# Editing a minibinder against an Acidithrix cupin domain protein

The target was a cupin domain protein from Acidithrix.

Target sequence: MKIVELGETFPIRPERYSGDVAIQALRVSPNPADGDILHVQYEPNCVTNWHRHPGGQFIYILSESAIIGVEGEEPTHVKKGSLVVVTPGERHWHGATVNDPAEILTFTFGITKWEDASITK

Starting binder sequence: NEIEKEFKQVEKNYKKIVKSYKKEKKLTQKSMLLLFRMYQNIDSFEVKAEKLEESDDDDDDDDKKKIKLLKYYIPKMKGFLDKLRKLFKQ

Modelled complex:
């Protein structure tokens, strides 16, 4: 058994987010198929660019609210305790609503494929 | 240049992970940060190569050189992951 505490925040790539994000790694493997586990905190109105996960992703919502988008659908507001299931290759984004921060736990499989495209184009 | 400079930084981070692991006998949080950065670097190179292949006619010699460099370095970065997998099994 191993207990992992929150640690240092990662340097982010600011071009992939619309605002400030704090990311802490709980698990990272040299085999991306094993999955990585991140704790992510979004400032209000901060969202990711469009991206895809080759092995899919689970997103557990720790904050009172968060927002999730999938290509071709209206954004979905989610609440604390929700589990979002992103299927392999599904083009999506996530983050905080305009007025509230978001906090999530992600379980991501494969090396994330990022786009330069923000959700606003 | 910039492609070679970025690869050299990835190689430097790989060496830091190896040195840290051999000393500490575990993957530290700092090394997880460097390892995740390596994921980001692999993605960045793959995306650059894909864009260059999609967006040009194939007659631009400078683009052909960049694609060749990216395709040369991507397997080397993935090789670092393979070496780390073997190291961490011990």

All structures and binding effects described here were predicted by computation, and none was measured.

## R37→V

The predicted interface of R37→V was about as good as that of the starting design, which remained the reference. In binder helix 2, R37 only grazed target P11 and I12, and valine still grazed P11. Binder Q29, M32 and F36 lost some contacts, apparently at little cost.

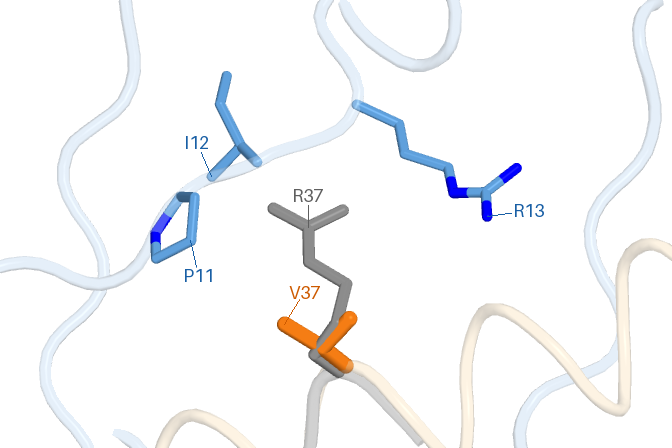
R37→V beside target P11, I12 and R13, with the old side chain gray, the new one orange and the target residues blue. These views use one predicted model apiece and draw its polar contacts as dashes; the text goes by what most predictions agree on, which may be fewer bonds.

## R85→K

According to the model, R85→K likely had little effect on binding. In binder helix 3, lysine kept the arginine's packing against target P30 and N31 but lost its hydrogen bond to the P30 backbone, suggesting that this bond was dispensable.

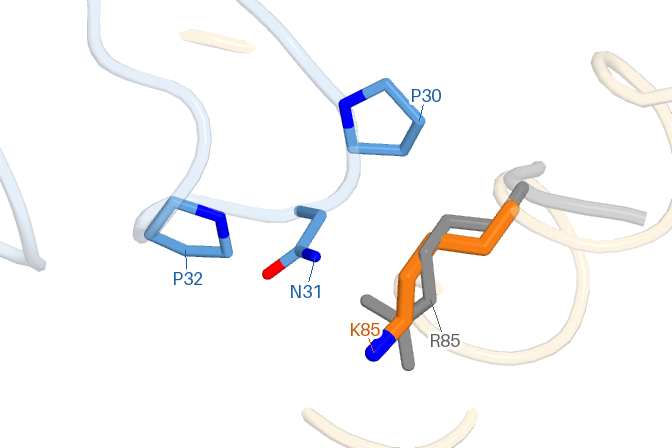
R85→K with target P30, N31 and P32.

## K30→N

The computed outcome of K30→N was a loss in binding. Neither side chain at this helix 2 position touched the target steadily, and binder S44 even gained a hydrogen bond to target R13. The contacts did not explain the result.

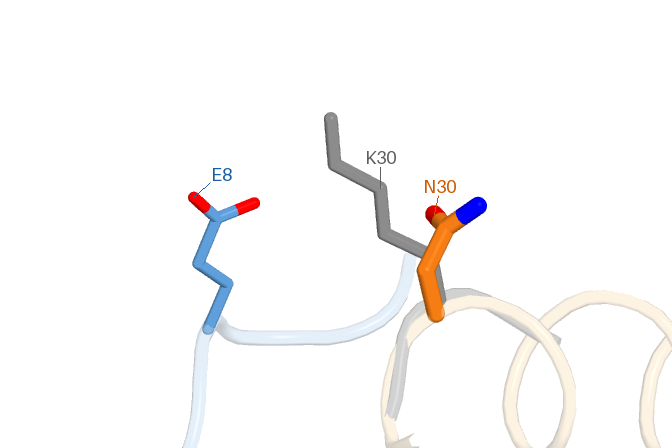
K30→N with target E8.

## I42→W

The modelled interface of I42→W was far worse than the reference's. Binder I42, in helix 2, had rested against target I111, whereas the mutant could not be placed reliably on the target. The bulky indole ring may not have fitted the space that isoleucine filled.

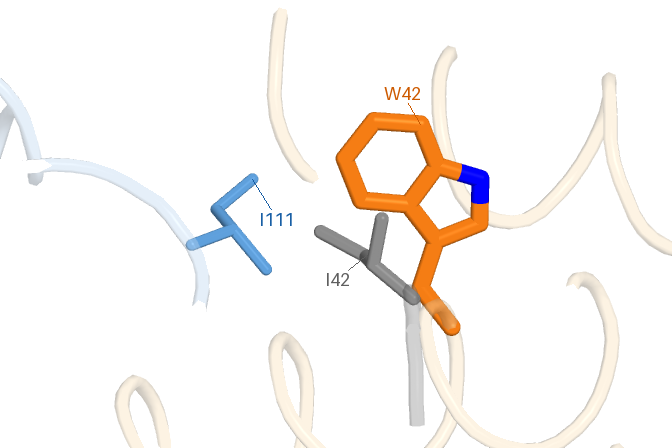
I42→W with target I111.

## E46→L

The model indicated that E46→L likely weakened binding. Binder E46, in helix 2, had brushed target K113, and leucine found no lasting partner. Opposite charges attract even without close contact, so the glutamate may have contributed more than its light touch suggested.

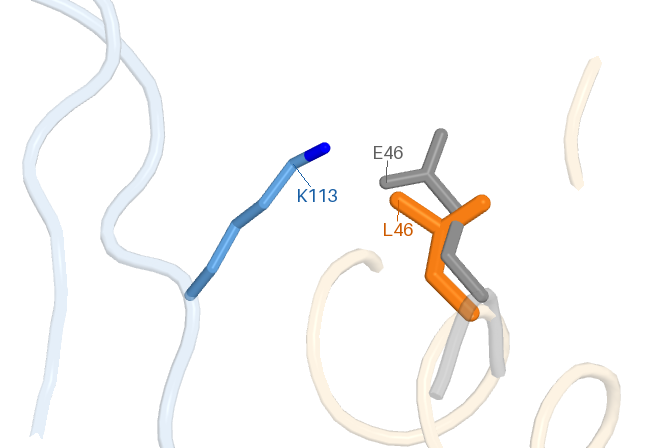
E46→L with target K113.

## D43→G

D43→G brought a large predicted loss in binding. Binder D43, in helix 2, had formed a salt bridge with target R16 and packed against target K113. With glycine the binder shifted, leaving this position just grazing target A33, and binder Q29, F36 and R85 also lost contacts. The aspartate probably helped fix the binder's placement, and glycine may also have loosened the helix.

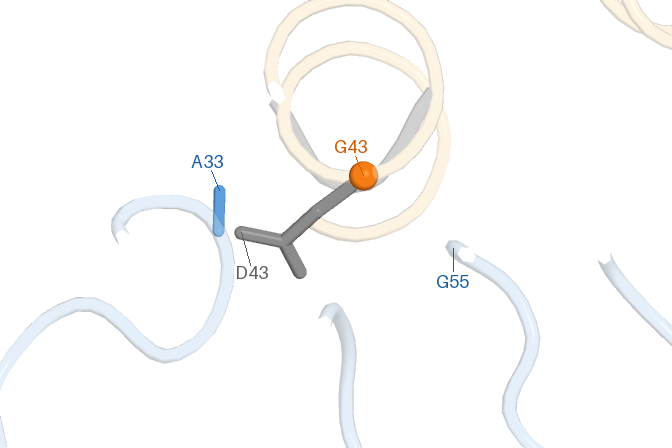
D43→G with target A33 and G55, the old binder laid onto the new pose.

## Q40→V

With Q40→V, the computed interface fell far below the reference. Binder Q40, in helix 2, had lightly touched target R13 and R16. Valine packed against R13, while binder R85 lost its hydrogen bond to target P30. A nonpolar side chain may have been a poor neighbour for these arginines, despite the closer contact.

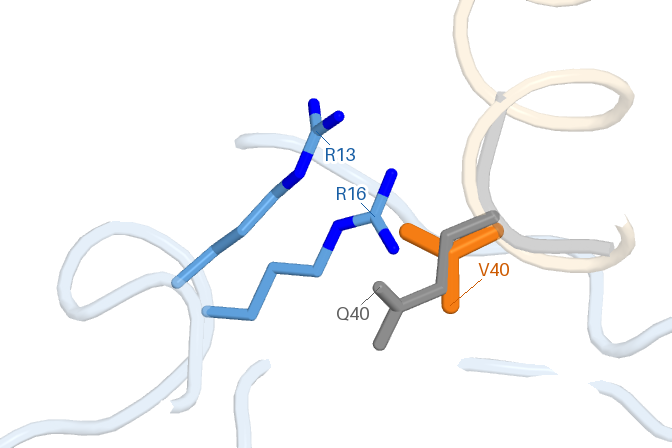
Q40→V with target R13 and R16.

## K30→E

By the model's account, K30→E likely diminished binding. Glutamate, like lysine, made no persistent target contact, so again the contacts offered no explanation. Both replacements at binder position 30 removed a positive charge, which may have mattered indirectly.

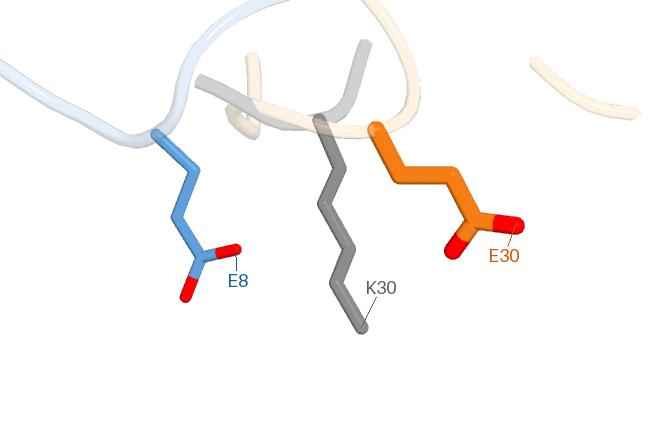
K30→E with target E8.

## L84→N

The predicted result of L84→N was weaker binding. In binder helix 3, L84 had packed against target P30, which asparagine scarcely reached. Binder R85 also lost its hydrogen bond to that proline's backbone. The nonpolar proline ring was probably better matched by leucine than by a polar amide.

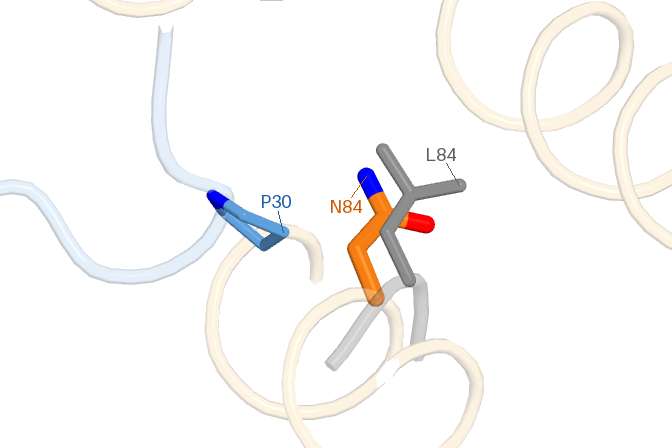
L84→N with target P30.

## Q29→N

The modelled interface of Q29→N was about level with the reference. Binder Q29, in helix 2, had hydrogen-bonded to the backbone of target E5, while the shorter asparagine only skimmed target E5 and G7. That bond appeared to add little.

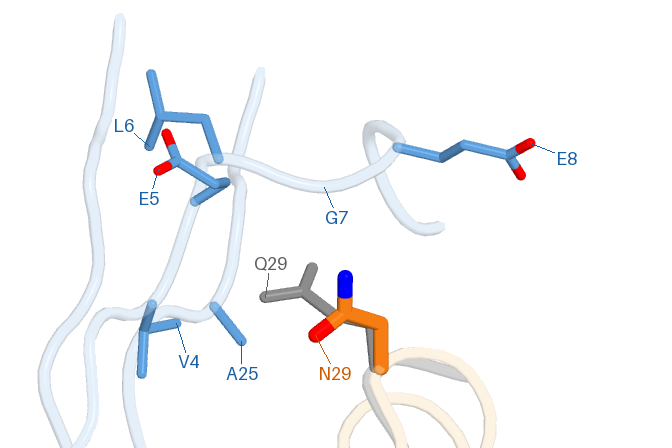
Q29→N with target residues including E5, G7 and E8.

## F36→L

The model suggested that F36→L likely enhanced binding, and this mutant became the reference. Binder F36, in helix 2, had lain against target F10, V28 and L38. Leucine kept F10 and V28 but gave up L38. Meanwhile, binder R37 and Q40 gained packing against target F10, and binder Q29 traded its bond to target E5 for contact with G7. A smaller hydrophobic side chain may have let its neighbours settle closer to the target.

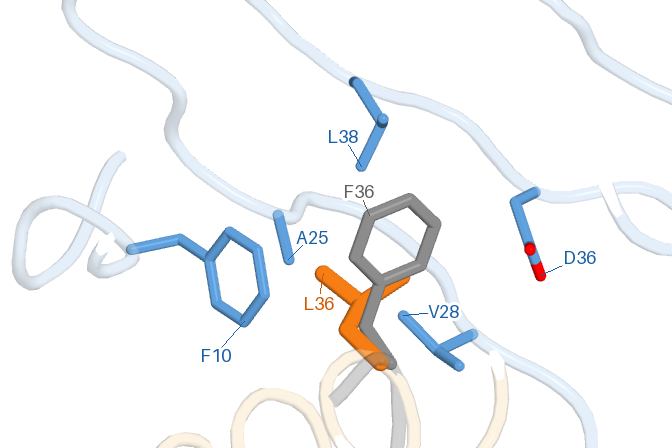
F36→L with target residues including F10, V28 and L38.

## D43→T

The computed effect of D43→T on binding was a large loss. In the new reference, binder D43 paired with target R16, packed against K113 and hydrogen-bonded to the W114 backbone. The mutant had no dependable bound arrangement. Threonine, like glycine, lacked the carboxylate that this basic patch seemed to need.

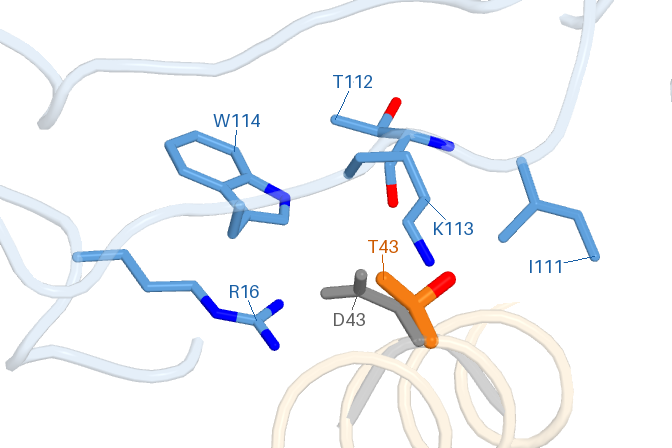
D43→T laid onto the earlier design's pose, with target residues including R16, K113 and W114.

## Q40→M

The predicted interface of Q40→M was much poorer than the reference's. Binder Q40 by now packed against target F10 and R13 and hydrogen-bonded to R13. With methionine, the binder's placement became uncertain. Since both a short and a long nonpolar replacement fared badly, glutamine's polar amide was probably what mattered.

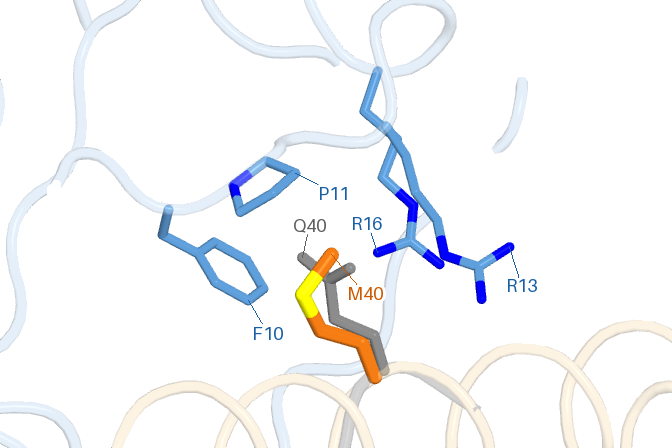
Q40→M laid onto the earlier design's pose, with target F10, P11, R13 and R16.

## L35→N

In the model, L35→N likely weakened binding severely. Binder L35, in helix 2, had covered target V28, S29 and P30, and no convincing complex emerged for the mutant. Burying an amide without hydrogen-bond partners is costly, which could explain why asparagine did not suit this largely nonpolar surface.

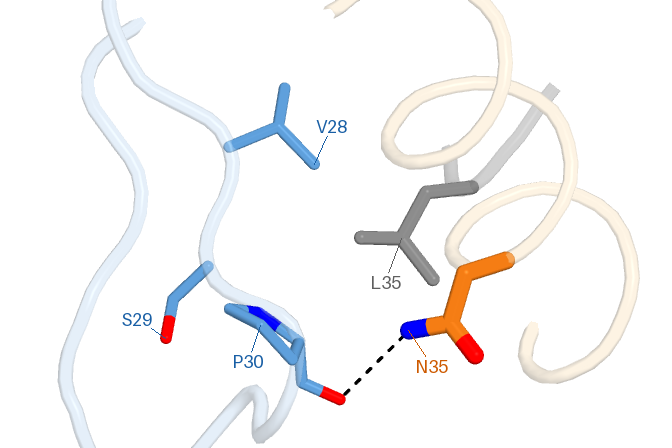
L35→N with target V28, S29 and P30.

## S44→D

S44→D brought a predicted improvement in binding and joined F36→L in the reference. Binder S44, in helix 2, had only just reached target R13 and R16, whereas aspartate formed salt bridges with them. Adding a negative charge beside these arginines probably accounted for the gain.

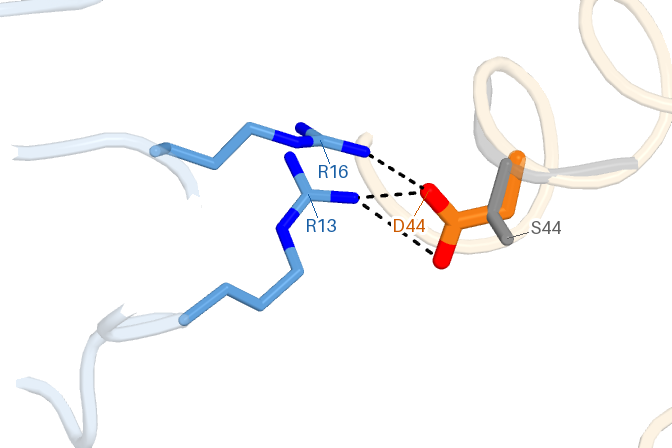
S44→D with target R13 and R16.

## Y39→K

The computed interface of Y39→K was better than the reference's, so this edit was carried forward too. Binder Y39, in helix 2, had packed against target V28, P32 and I111 and hydrogen-bonded to the S29 backbone. Lysine kept the I111 and S29 contacts and added a salt bridge with target D36. Binder L36 and L81 also gained packing against target V28 and P30, respectively. Lysine may have suited the site because its carbon chain could pack while its charged tip met the aspartate.

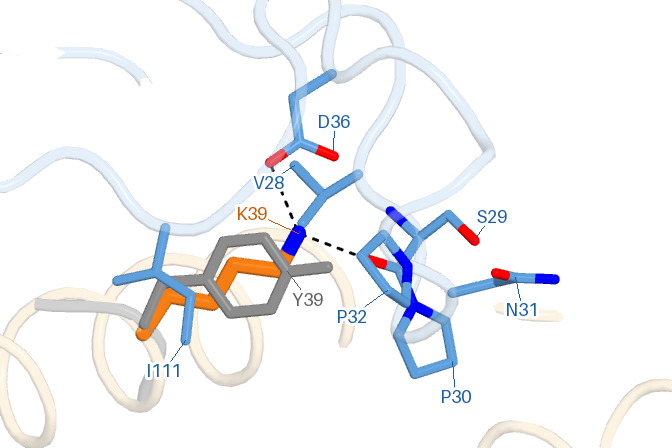
Y39→K with target residues including V28, S29, P32, D36 and I111.

## R85→I

Judging by the model, R85→I likely left binding about the same, and it was not kept. Isoleucine sat against target P30 and N31 as binder R85 had. Together with the lysine mutant, this suggested that packing mattered more here than charge.

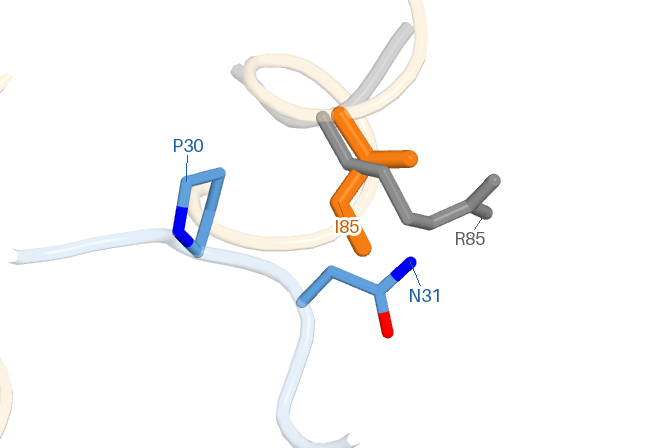
R85→I with target P30 and N31.

## D43→E

The predicted outcome of D43→E was a loss in binding. In this reference, binder D43 formed a salt bridge with target R13, packed against K113 and W114, and hydrogen-bonded to the W114 backbone. Glutamate instead paired with target K113 and lay against it and I111, while the backbone of binder Q40 lost its hydrogen bond to target R13. The loss was milder than with glycine or threonine, suggesting that charge helped but side-chain length mattered too.

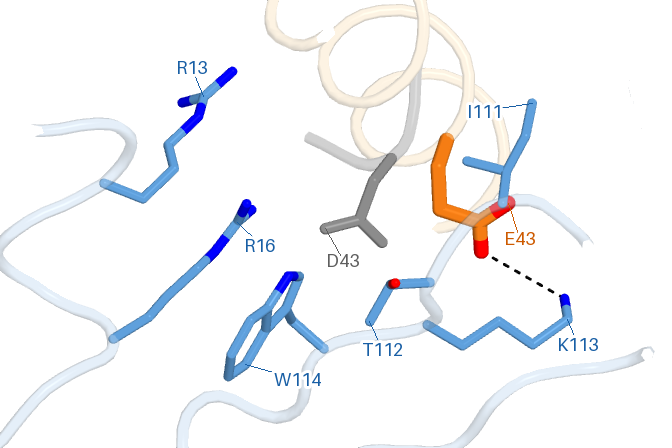
D43→E with target residues including R13, I111, K113 and W114.

## K51→Q

The modelled interface of K51→Q roughly equalled that of the reference, which stayed unchanged. In binder helix 2, the salt bridge from K51 to target D116 became a hydrogen bond from glutamine. A neutral polar partner seemed sufficient, even though binder Q29 and Q40 lost contacts with target G7 and R13, respectively.

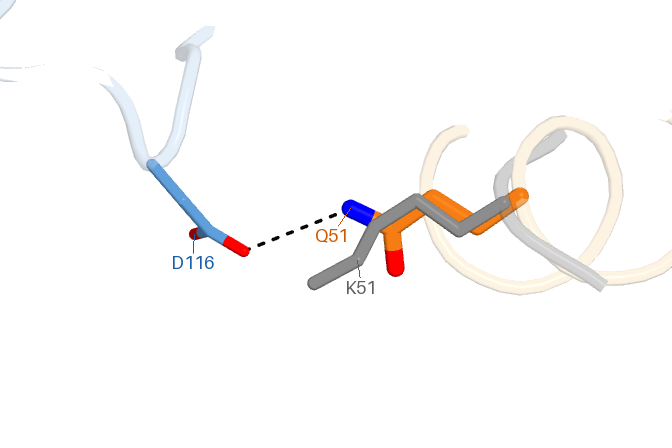
K51→Q with target D116.

## The final design and what the target wanted

The best design combined F36→L, Y39→K and S44→D. Its interface was confidently predicted, and its computed binding was far better than that of the starting design.

Final binder sequence: NEIEKEFKQVEKNYKKIVKSYKKEKKLTQKSMLLLLRMKQNIDDFEVKAEKLEESDDDDDDDDKKKIKLLKYYIPKMKGFLDKLRKLFKQ

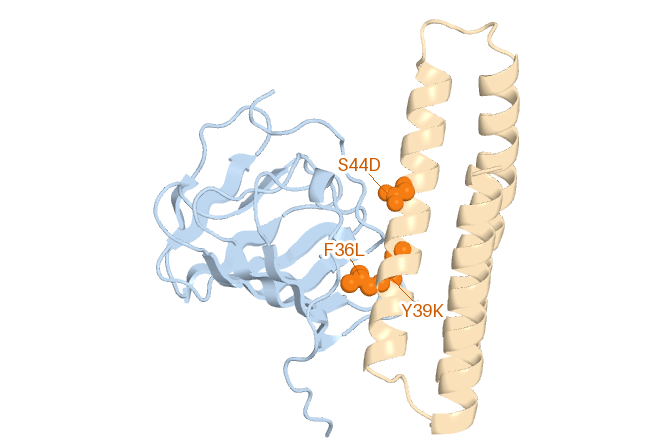
The whole final complex, with the target pale blue, the binder pale orange and the side chains that differ from the start as orange spheres.

The predictions favored a binder that laid helix 2 across both nonpolar and charged parts of the target, with helix 3 covering target P30. Leucine suited binder positions 35, 36 and 84, against the surface formed by target F10, V28 and P30. Isoleucine suited binder position 42, against target I111.

Among the polar contacts, they favored lysine at binder position 39 to meet target D36, glutamine at 40 beside target R13, and aspartates at 43 and 44 facing the basic patch of target R13, R16 and K113. Binder positions 29, 37, 51 and 85 tolerated the replacements tried, whereas binder K30 and E46 were better retained despite little or no direct contact.

The binder changes to avoid, according to the predictions, were asparagine in place of leucine at 35 or 84, nonpolar side chains at 40, tryptophan's bulk at 42, and removing or lengthening the acidic side chain at 43.